# Recognizing a tyrosine on a bacterial DUF4065 protein

A tyrosine projected from a helix in the middle of the site, offering both an aromatic ring and a hydrogen-bonding hydroxyl. It belonged to the target, a bacterial DUF4065 domain-containing protein, whose partner here was a 77-residue helical minibinder. All structures and binding outcomes described below were predicted from models of the complex rather than measured.

Target sequence: MTYTAVDIAKYIVSYCSGKHRPVSNLKLQKMLYYTWIDYYKKTGTALFFNEICAWQLGPVVPDAYYEFCSYAGTPIIRTYDVELSSGDTAIINKIIEDYIPIPASTLVNRSHRKGGPWDTVYQDGLGNRGIIPFSLIKDMECVGTC

Starting binder: GEEMSEEDFELIFALQALADLAVIIARTSDDPEREEYKARFKQRLEEAREKAKKRGDNHEKQELFSKLLEAFREHFQ

In silico complex, binder last:
């Protein structure tokens, strides 16, 4: 099933708020990136087709970033009515639980790994805010899935 | 280079978000949500400034906050 990144972001925000672990926009962006990867590894399908871009602090989904930029660095304490299929709910909830305890700084540093998708596009700033192709993410993060 | 703290990452990303929000506000002068964005910007900037003051750190971050607050006062008051 394919969703918009904004709907997935709203789902993540709602889930984390309900666990009393609300996320900042920074952590939300890292969770969007890694949820896309882990969902693809599990299902073979793209979670969303919104662009993922190489920013200074790692991959960002701009459509979701701009939705929540008014929160700046504050935790996003919101509940949204977002419909996912029951099968996707089970998959995505498990993924979210894996990332809740991981600090955003750890995820940023992980996304910065040399030779990874972000590093390939960002090029020490020369490619700042450039699009990270989904093919690159699939080839570099998702090989050997399941 | 030394690795930045969790708080450093959050503050830098927050400042970027505030700068981007300011651009949105400037470009949406006839948007019915414009006043809501201005109120959020003002509130979030003050919250970020207070957080930076409590840390007592990085002069660059302190200067950036001051510049953003001054720009906000000039354009939205």
């Amino acid at each position: 099933m394919t969703y918009t990144a904004v709907d997935i972001a709203k789902y993540i925000v709602s889930y984390c708020s309900g666990k009393h672990r609300p996320v900042s926009n920074l952590k939300l962006q890292k969770m969007l990136y890694y949820t896309w990867i882990d969902y693809y590894k599990k299902t073979g399908t793209a979670l969303f087709f919104n662009e993922i871009c190489a920013w200074q602090l790692g991959p960002v989904v701009p459509d979701a970033y701009y939705e929540f930029c008014s929160y700046a660095g504050t935790p996003i304490i919101r509940t949204y009515d977002v419909e996912l299929s029951s099968g996707d709910t089970a998959i995505i909830n498990k993924i979210i639980e894996d990332y809740i305890p991981i600090p955003a700084s750890t995820l940023v540093n992980r996304s910065h790994r040399k030779g990874g998708p972000w590093d390939t596009v960002y090029q020490d700033g020369l490619g700042n805010r450039g699009i990270i192709p989904f093919s690159l993410i699939k080839d570099m993060e998702c090989v050997g899935t399941c | 280079g030394e690795e930045m703290s969790e708080e450093d990452f959050e503050l830098i990303f927050a400042l970027q978000a505030l700068a981007d929000l300011a651009v949105i506000i400037a470009r949406t002068s006839d948007d019915p949500e414009r006043e809501e964005y201005k109120a959020r910007f003002k509130q979030r900037l003050e919250e970020a400034r207070e957080k930076a003051k409590k840390r007592g750190d990085n002069h660059e971050k302190q200067e950036l906050f001051s510049k953003l607050l001054e720009a906000f006062r000039e354009h939205f008051q």

The binder's first helix lay across that tyrosine, Y65, while its second helix reached the target's S70 to T74. Each candidate carried substitutions in the binder and was compared with the template, the best design up to that point.

## The first helix around Y65

The first candidate combined E3D and F13L. Binder E3 only grazed target N109, whereas F13 sat among the target's N25, L26, Q29, L57, V60 and Y65. The pair was predicted to weaken binding greatly, and no reliable arrangement of the complex emerged. Leucine probably could not fill the space of the aromatic ring, although E3D was not tested separately.

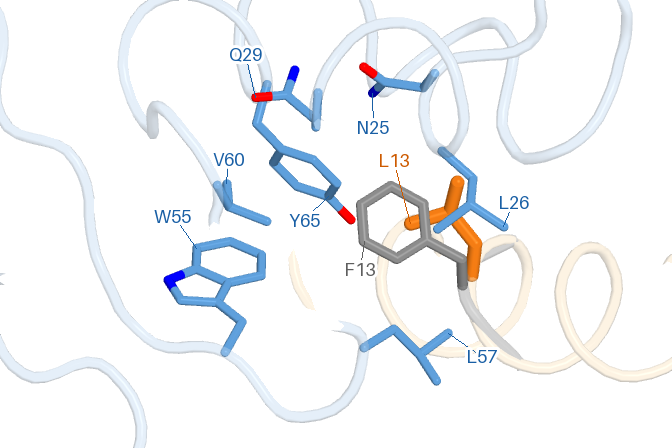
F13L beside target N25, L26, Q29, L57, V60 and Y65, with the old side chain gray, the new one orange and target residues blue. Here and below, any dashes link polar atoms that lie close in one sampled model; the text goes by what most predictions agree on, which may be fewer bonds.

Q16F and A17I changed neighbors that both hydrogen-bonded to target Y65 through their backbone, with A17 also resting against Y65 and C69. The modelled interaction got much weaker, leaving the binder's placement uncertain. Larger side chains may have kept the helix from approaching the tyrosine closely.

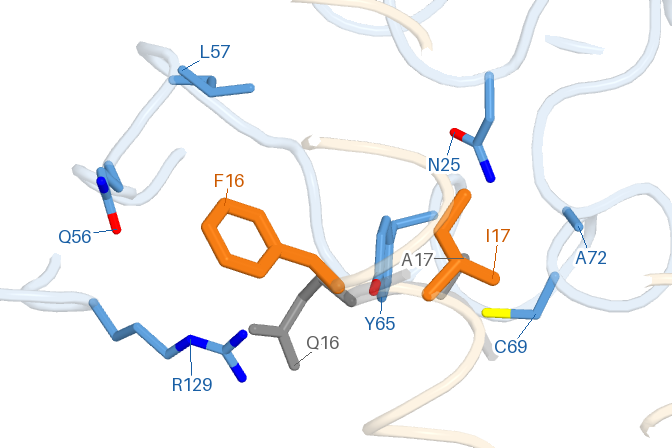
Q16F and A17I near target L57, Y65, C69, A72 and R129.

Next came E6D with L18F. Binder E6 lay along target P103, A104 and S105, hydrogen-bonding to the backbone of the latter two and to the S105 side chain; L18 touched target A72. This candidate was far less likely to bind, by the model, and had no dependable bound structure. Either the shorter acid or the bulkier ring could have been responsible.

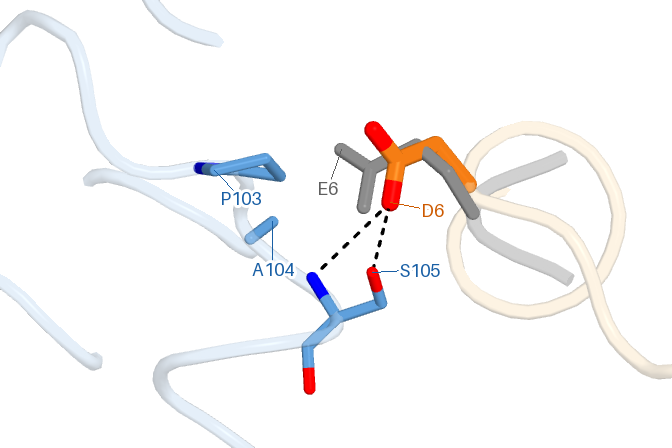
E6D beside target P103, A104 and S105.

Q16Y was paired with D20V. Binder Q16 made its backbone bond to target Y65, while D20 hydrogen-bonded to Y65, contacted Y66 and formed a salt bridge with R129. Binding was predicted to weaken sharply, and the model could not settle on a complex. Valine cannot make aspartate's polar contacts, but an aromatic residue at position 16 was again a possible culprit.

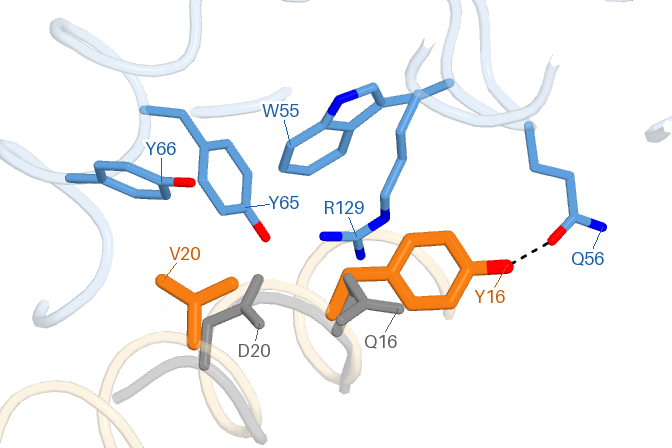
Q16Y and D20V near target W55, Q56, Y65, Y66 and R129.

## The L57 patch and the second helix

F9M, made alone, replaced a ring that lay against target L57, S105 and V108. The modelled interaction got stronger, and this candidate became the template. Methionine kept the same partners, so its flexible, nonpolar chain may simply have fitted them better. The gain came even though the salt bridge between binder D20 and target R129 disappeared.

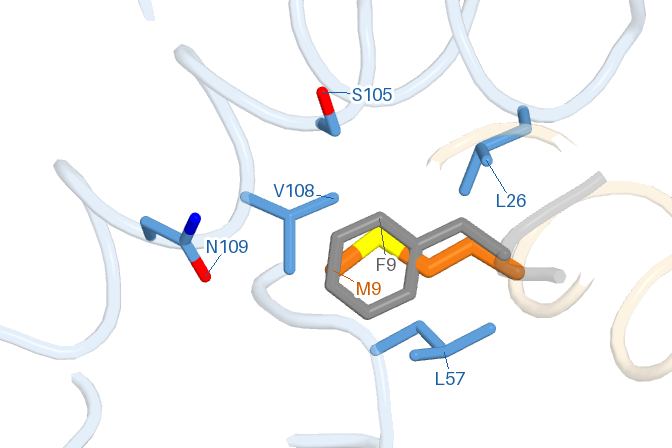
F9M among target L26, L57, S105, V108 and N109.

I12L altered another binder residue touching target L57. Predicted binding was essentially unchanged, and the template kept isoleucine. Leucine made the same contact, suggesting that either branching pattern could cover this hydrophobic spot.

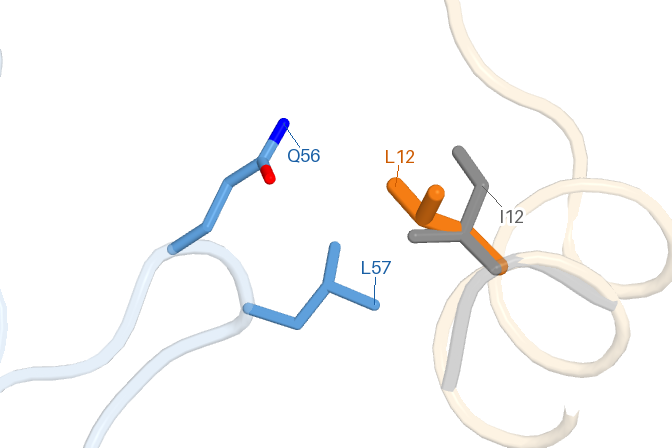
I12L next to target Q56 and L57.

In the second helix, Y37H accompanied R44M. Y37 had no lasting contact with the target; R44 lay over target Y71, A72 and T74, with hydrogen bonds to T74 and the Y71 backbone. The candidate was about as likely to bind as the template, by the model, and was not kept. H37 stayed clear of the target, M44 rested on S70, Y71 and A72, and binder R40 gained a bond to the S70 backbone. These contacts may have offset the lost arginine bonds.

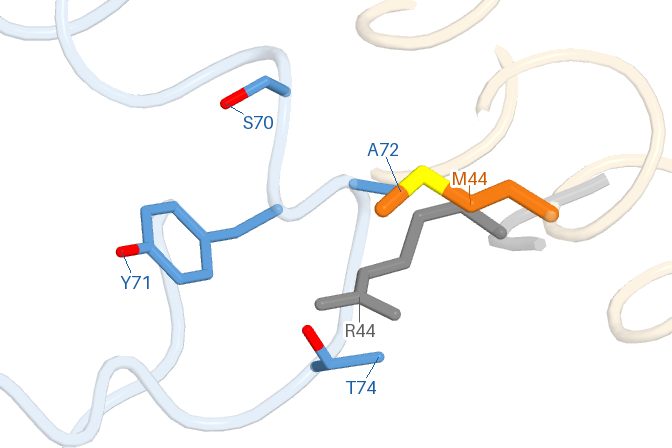
R44M beside target S70, Y71, A72 and T74.

## Along the length of the first helix

F13M and A14F were made together. Binder F13 occupied its pocket between target L26, L57, Y65 and their neighbors, and A14 faced target A72. The modelled interaction became far weaker, with no trustworthy placement of the binder. Removing the ring at 13 could have left a cavity, and adding one at 14 could have caused crowding.

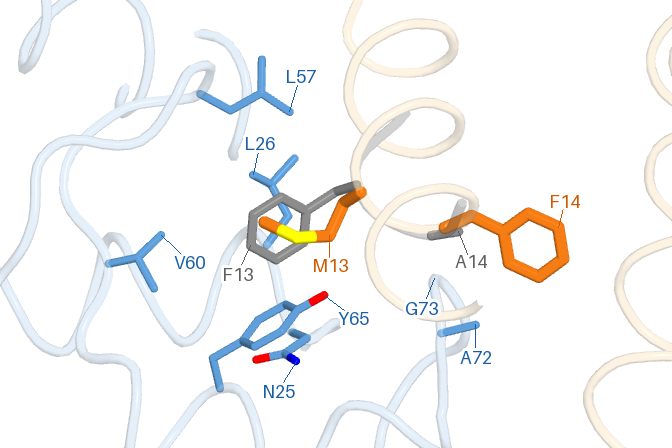
F13M and A14F near target N25, L26, L57, V60, Y65, A72 and G73.

E6N and L21F lay toward opposite ends of the helix, where E6 engaged target P103 to S105 and L21 touched target S70. Together they were predicted to strengthen binding, and both entered the template. N6 gave up the P103 contact but preserved the hydrogen bonds to A104 and S105, while F21 covered C69 as well as S70. A neutral amide evidently sufficed for those bonds and the ring may have buried more surface, but neither could be credited alone. Since asparagine is about the size of aspartate, shortness was an unlikely explanation for the earlier result with E6D.

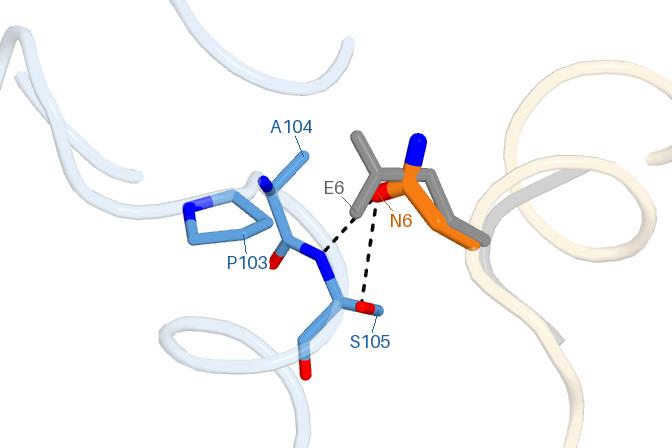
E6N beside target P103, A104 and S105.

A17G was combined with R40N. Binder A17 nestled against target Y65 and C69, and R40 both touched and hydrogen-bonded to target S70. This candidate was less likely to bind, by the model, and was set aside. G17 retained only the backbone bond to Y65, and N40 lost touch with the target. Binder F21 also slipped from C69, and R44 no longer lay against T74. The smaller residues probably loosened this region, and glycine may have made the helix less stable.

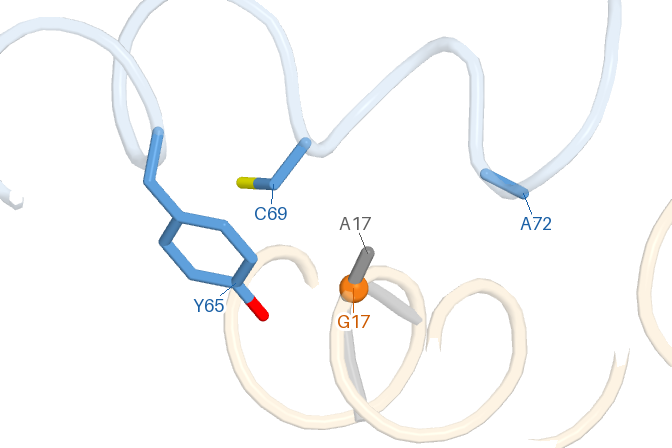
A17G near target Y65, C69 and A72.

N6W and D20F replaced two hydrogen-bonding residues, N6 at target A104 and S105, and D20 at target Y65 and Y66. They were predicted to weaken binding severely, and no convincing complex was obtained. Bulky rings plausibly could not reproduce these compact polar contacts, although their separate effects remained unknown.

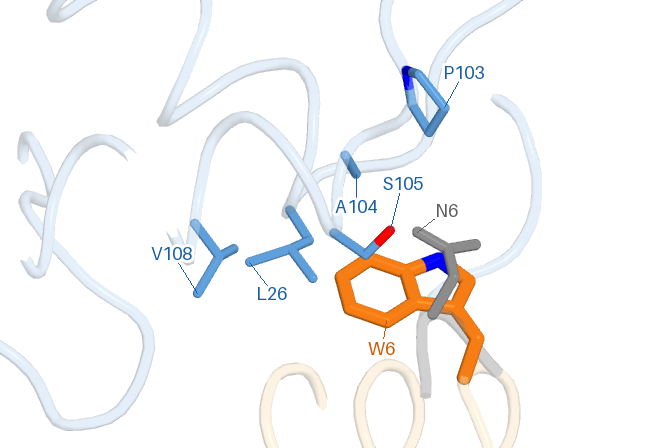
N6W among target L26, P103, A104, S105 and V108.

## The rim and the surfaces beyond it

E3G came with A48T. Binder E3 brushed target N109, and A48 had no persistent target partner. The modelled interaction strengthened, so both substitutions were carried forward. G3 made no regular contact, and T48 just reached target A72. Binder R44 gained a hydrogen bond to the target's S70 backbone, while R40 stopped resting against S70. These small shifts did not clearly explain the gain.

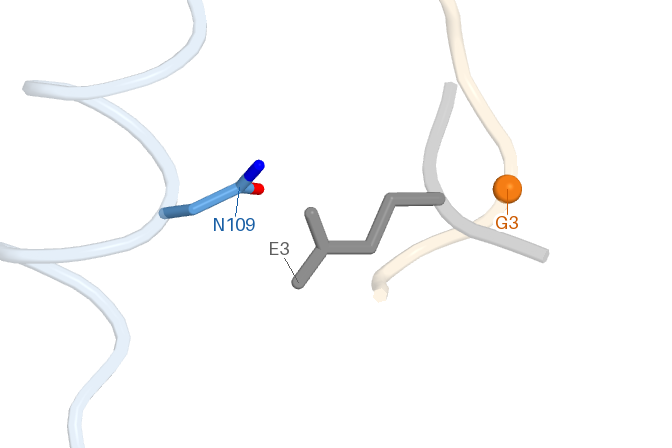
E3G near target N109.

E2K and A14L followed. E2 had no consistent contact in that template's model, and A14 sat against target A72. The candidate was much less likely to bind, by the model, and was discarded. K2 remained free of the target, while L14 touched both A72 and G73. As with A14F, extra bulk may have pushed the helix away from this loop, so that more contact meant a poorer fit. An effect of the charge reversal at position 2 could not be excluded.

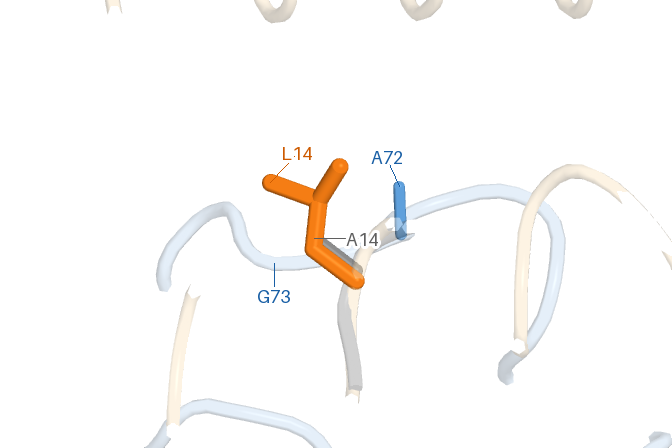
A14L beside target A72 and G73.

Y37K and K61M changed residues in the binder's second and third helices, neither of which engaged the target. The pair was predicted to strengthen binding and joined the template. The new side chains also stayed off the target, but binder Q16 gained a hydrogen bond to target R129. Any benefit was presumably indirect, perhaps through the way the helices sat together.

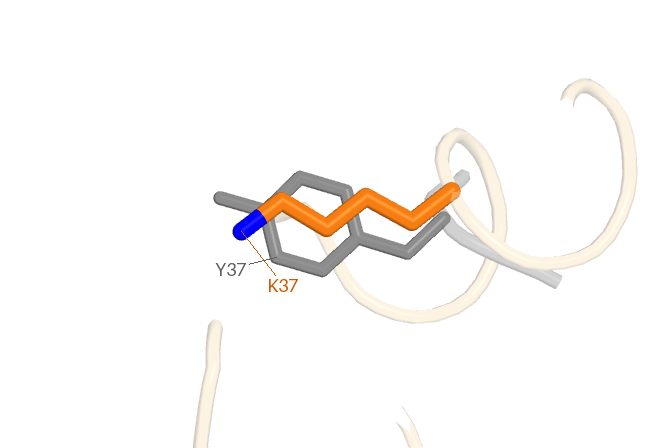
Y37K, with no target residue close enough to be drawn.

D8Q and E36R replaced two acidic binder residues that lay outside the interface. The modelled interaction stayed about the same, and the template stood. Neither new residue reached the target, suggesting that charge at these positions mattered little.

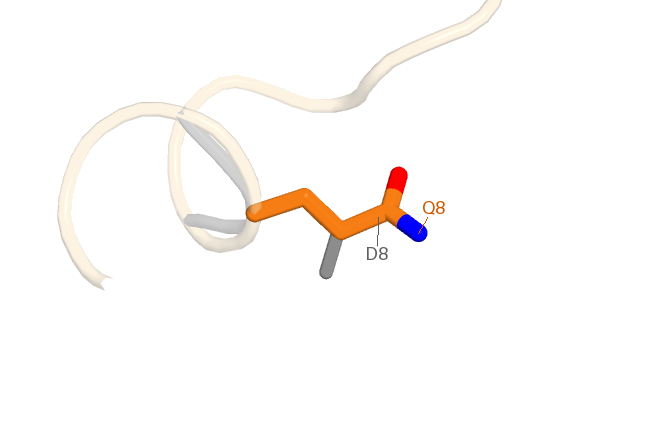
D8Q, with no target residue near enough to show.

R34K exchanged one basic residue for another at a binder position with no stable target contact. It made no appreciable difference to predicted binding and was not adopted. Lysine preserved the charge and likewise stayed away from the target.

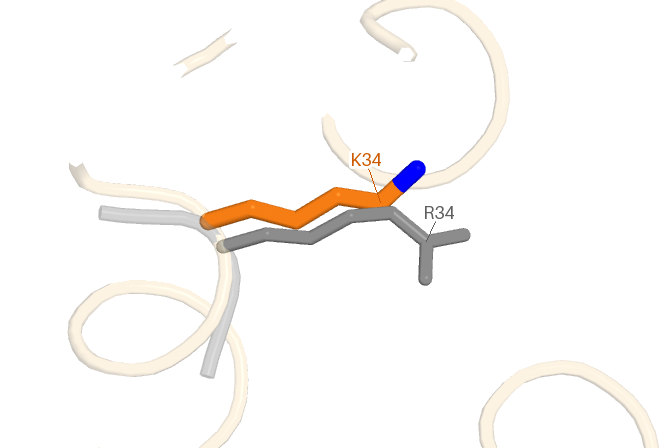
R34K, with no target residue within drawing range.

## The interface as a whole

The best design carried E3G, E6N, F9M, L21F, Y37K, A48T and K61M. It was far more likely to bind than the starting design, by the model, and its interface was predicted with confidence. That model also showed hydrogen bonds at the rim, from the binder's G1 backbone, E2 and E47 to target N109, H112 and T74, respectively.

Best design: GEGMSNEDMELIFALQALADFAVIIARTSDDPEREEKKARFKQRLEETREKAKKRGDNHEMQELFSKLLEAFREHFQ

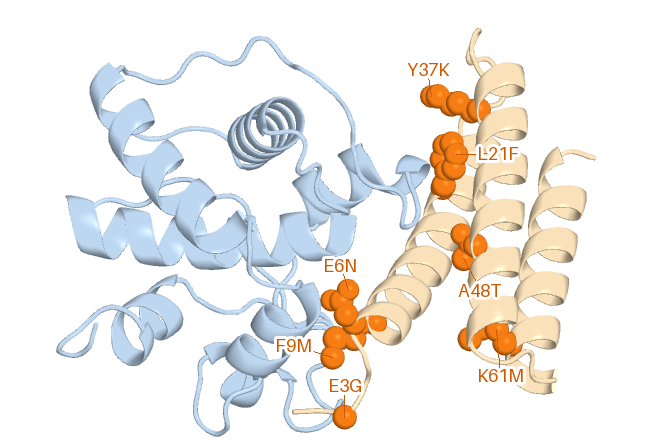
The whole final complex, with the target pale blue, the binder pale orange and side chains that differ from the start shown as orange spheres.

The predictions favored a first helix held close to target Y65, with phenylalanine at binder position 13 filling the adjacent pocket, alanine at 14 and 17, and polar Q16 and D20 around the tyrosine. On one side, the L57 patch suited methionine at 9 and either isoleucine or leucine at 12, while a small hydrogen-bonding residue such as asparagine at 6 met A104 and S105. On the other, there was room for phenylalanine at 21 over C69 and S70. In the second helix, long side chains at 40 and 44 covered the stretch from S70 to T74, with methionine tolerated in place of R44.

The predictions disfavored candidates that removed the ring at 13, enlarged 14 or 17, put aromatic residues at 6, 16 or 18, made 20 hydrophobic, or combined glycine at 17 with a shorter residue at 40. All of these warnings came from paired substitutions, so they were most persuasive where different replacements pointed the same way, at positions 13, 14, 16, 17 and 20.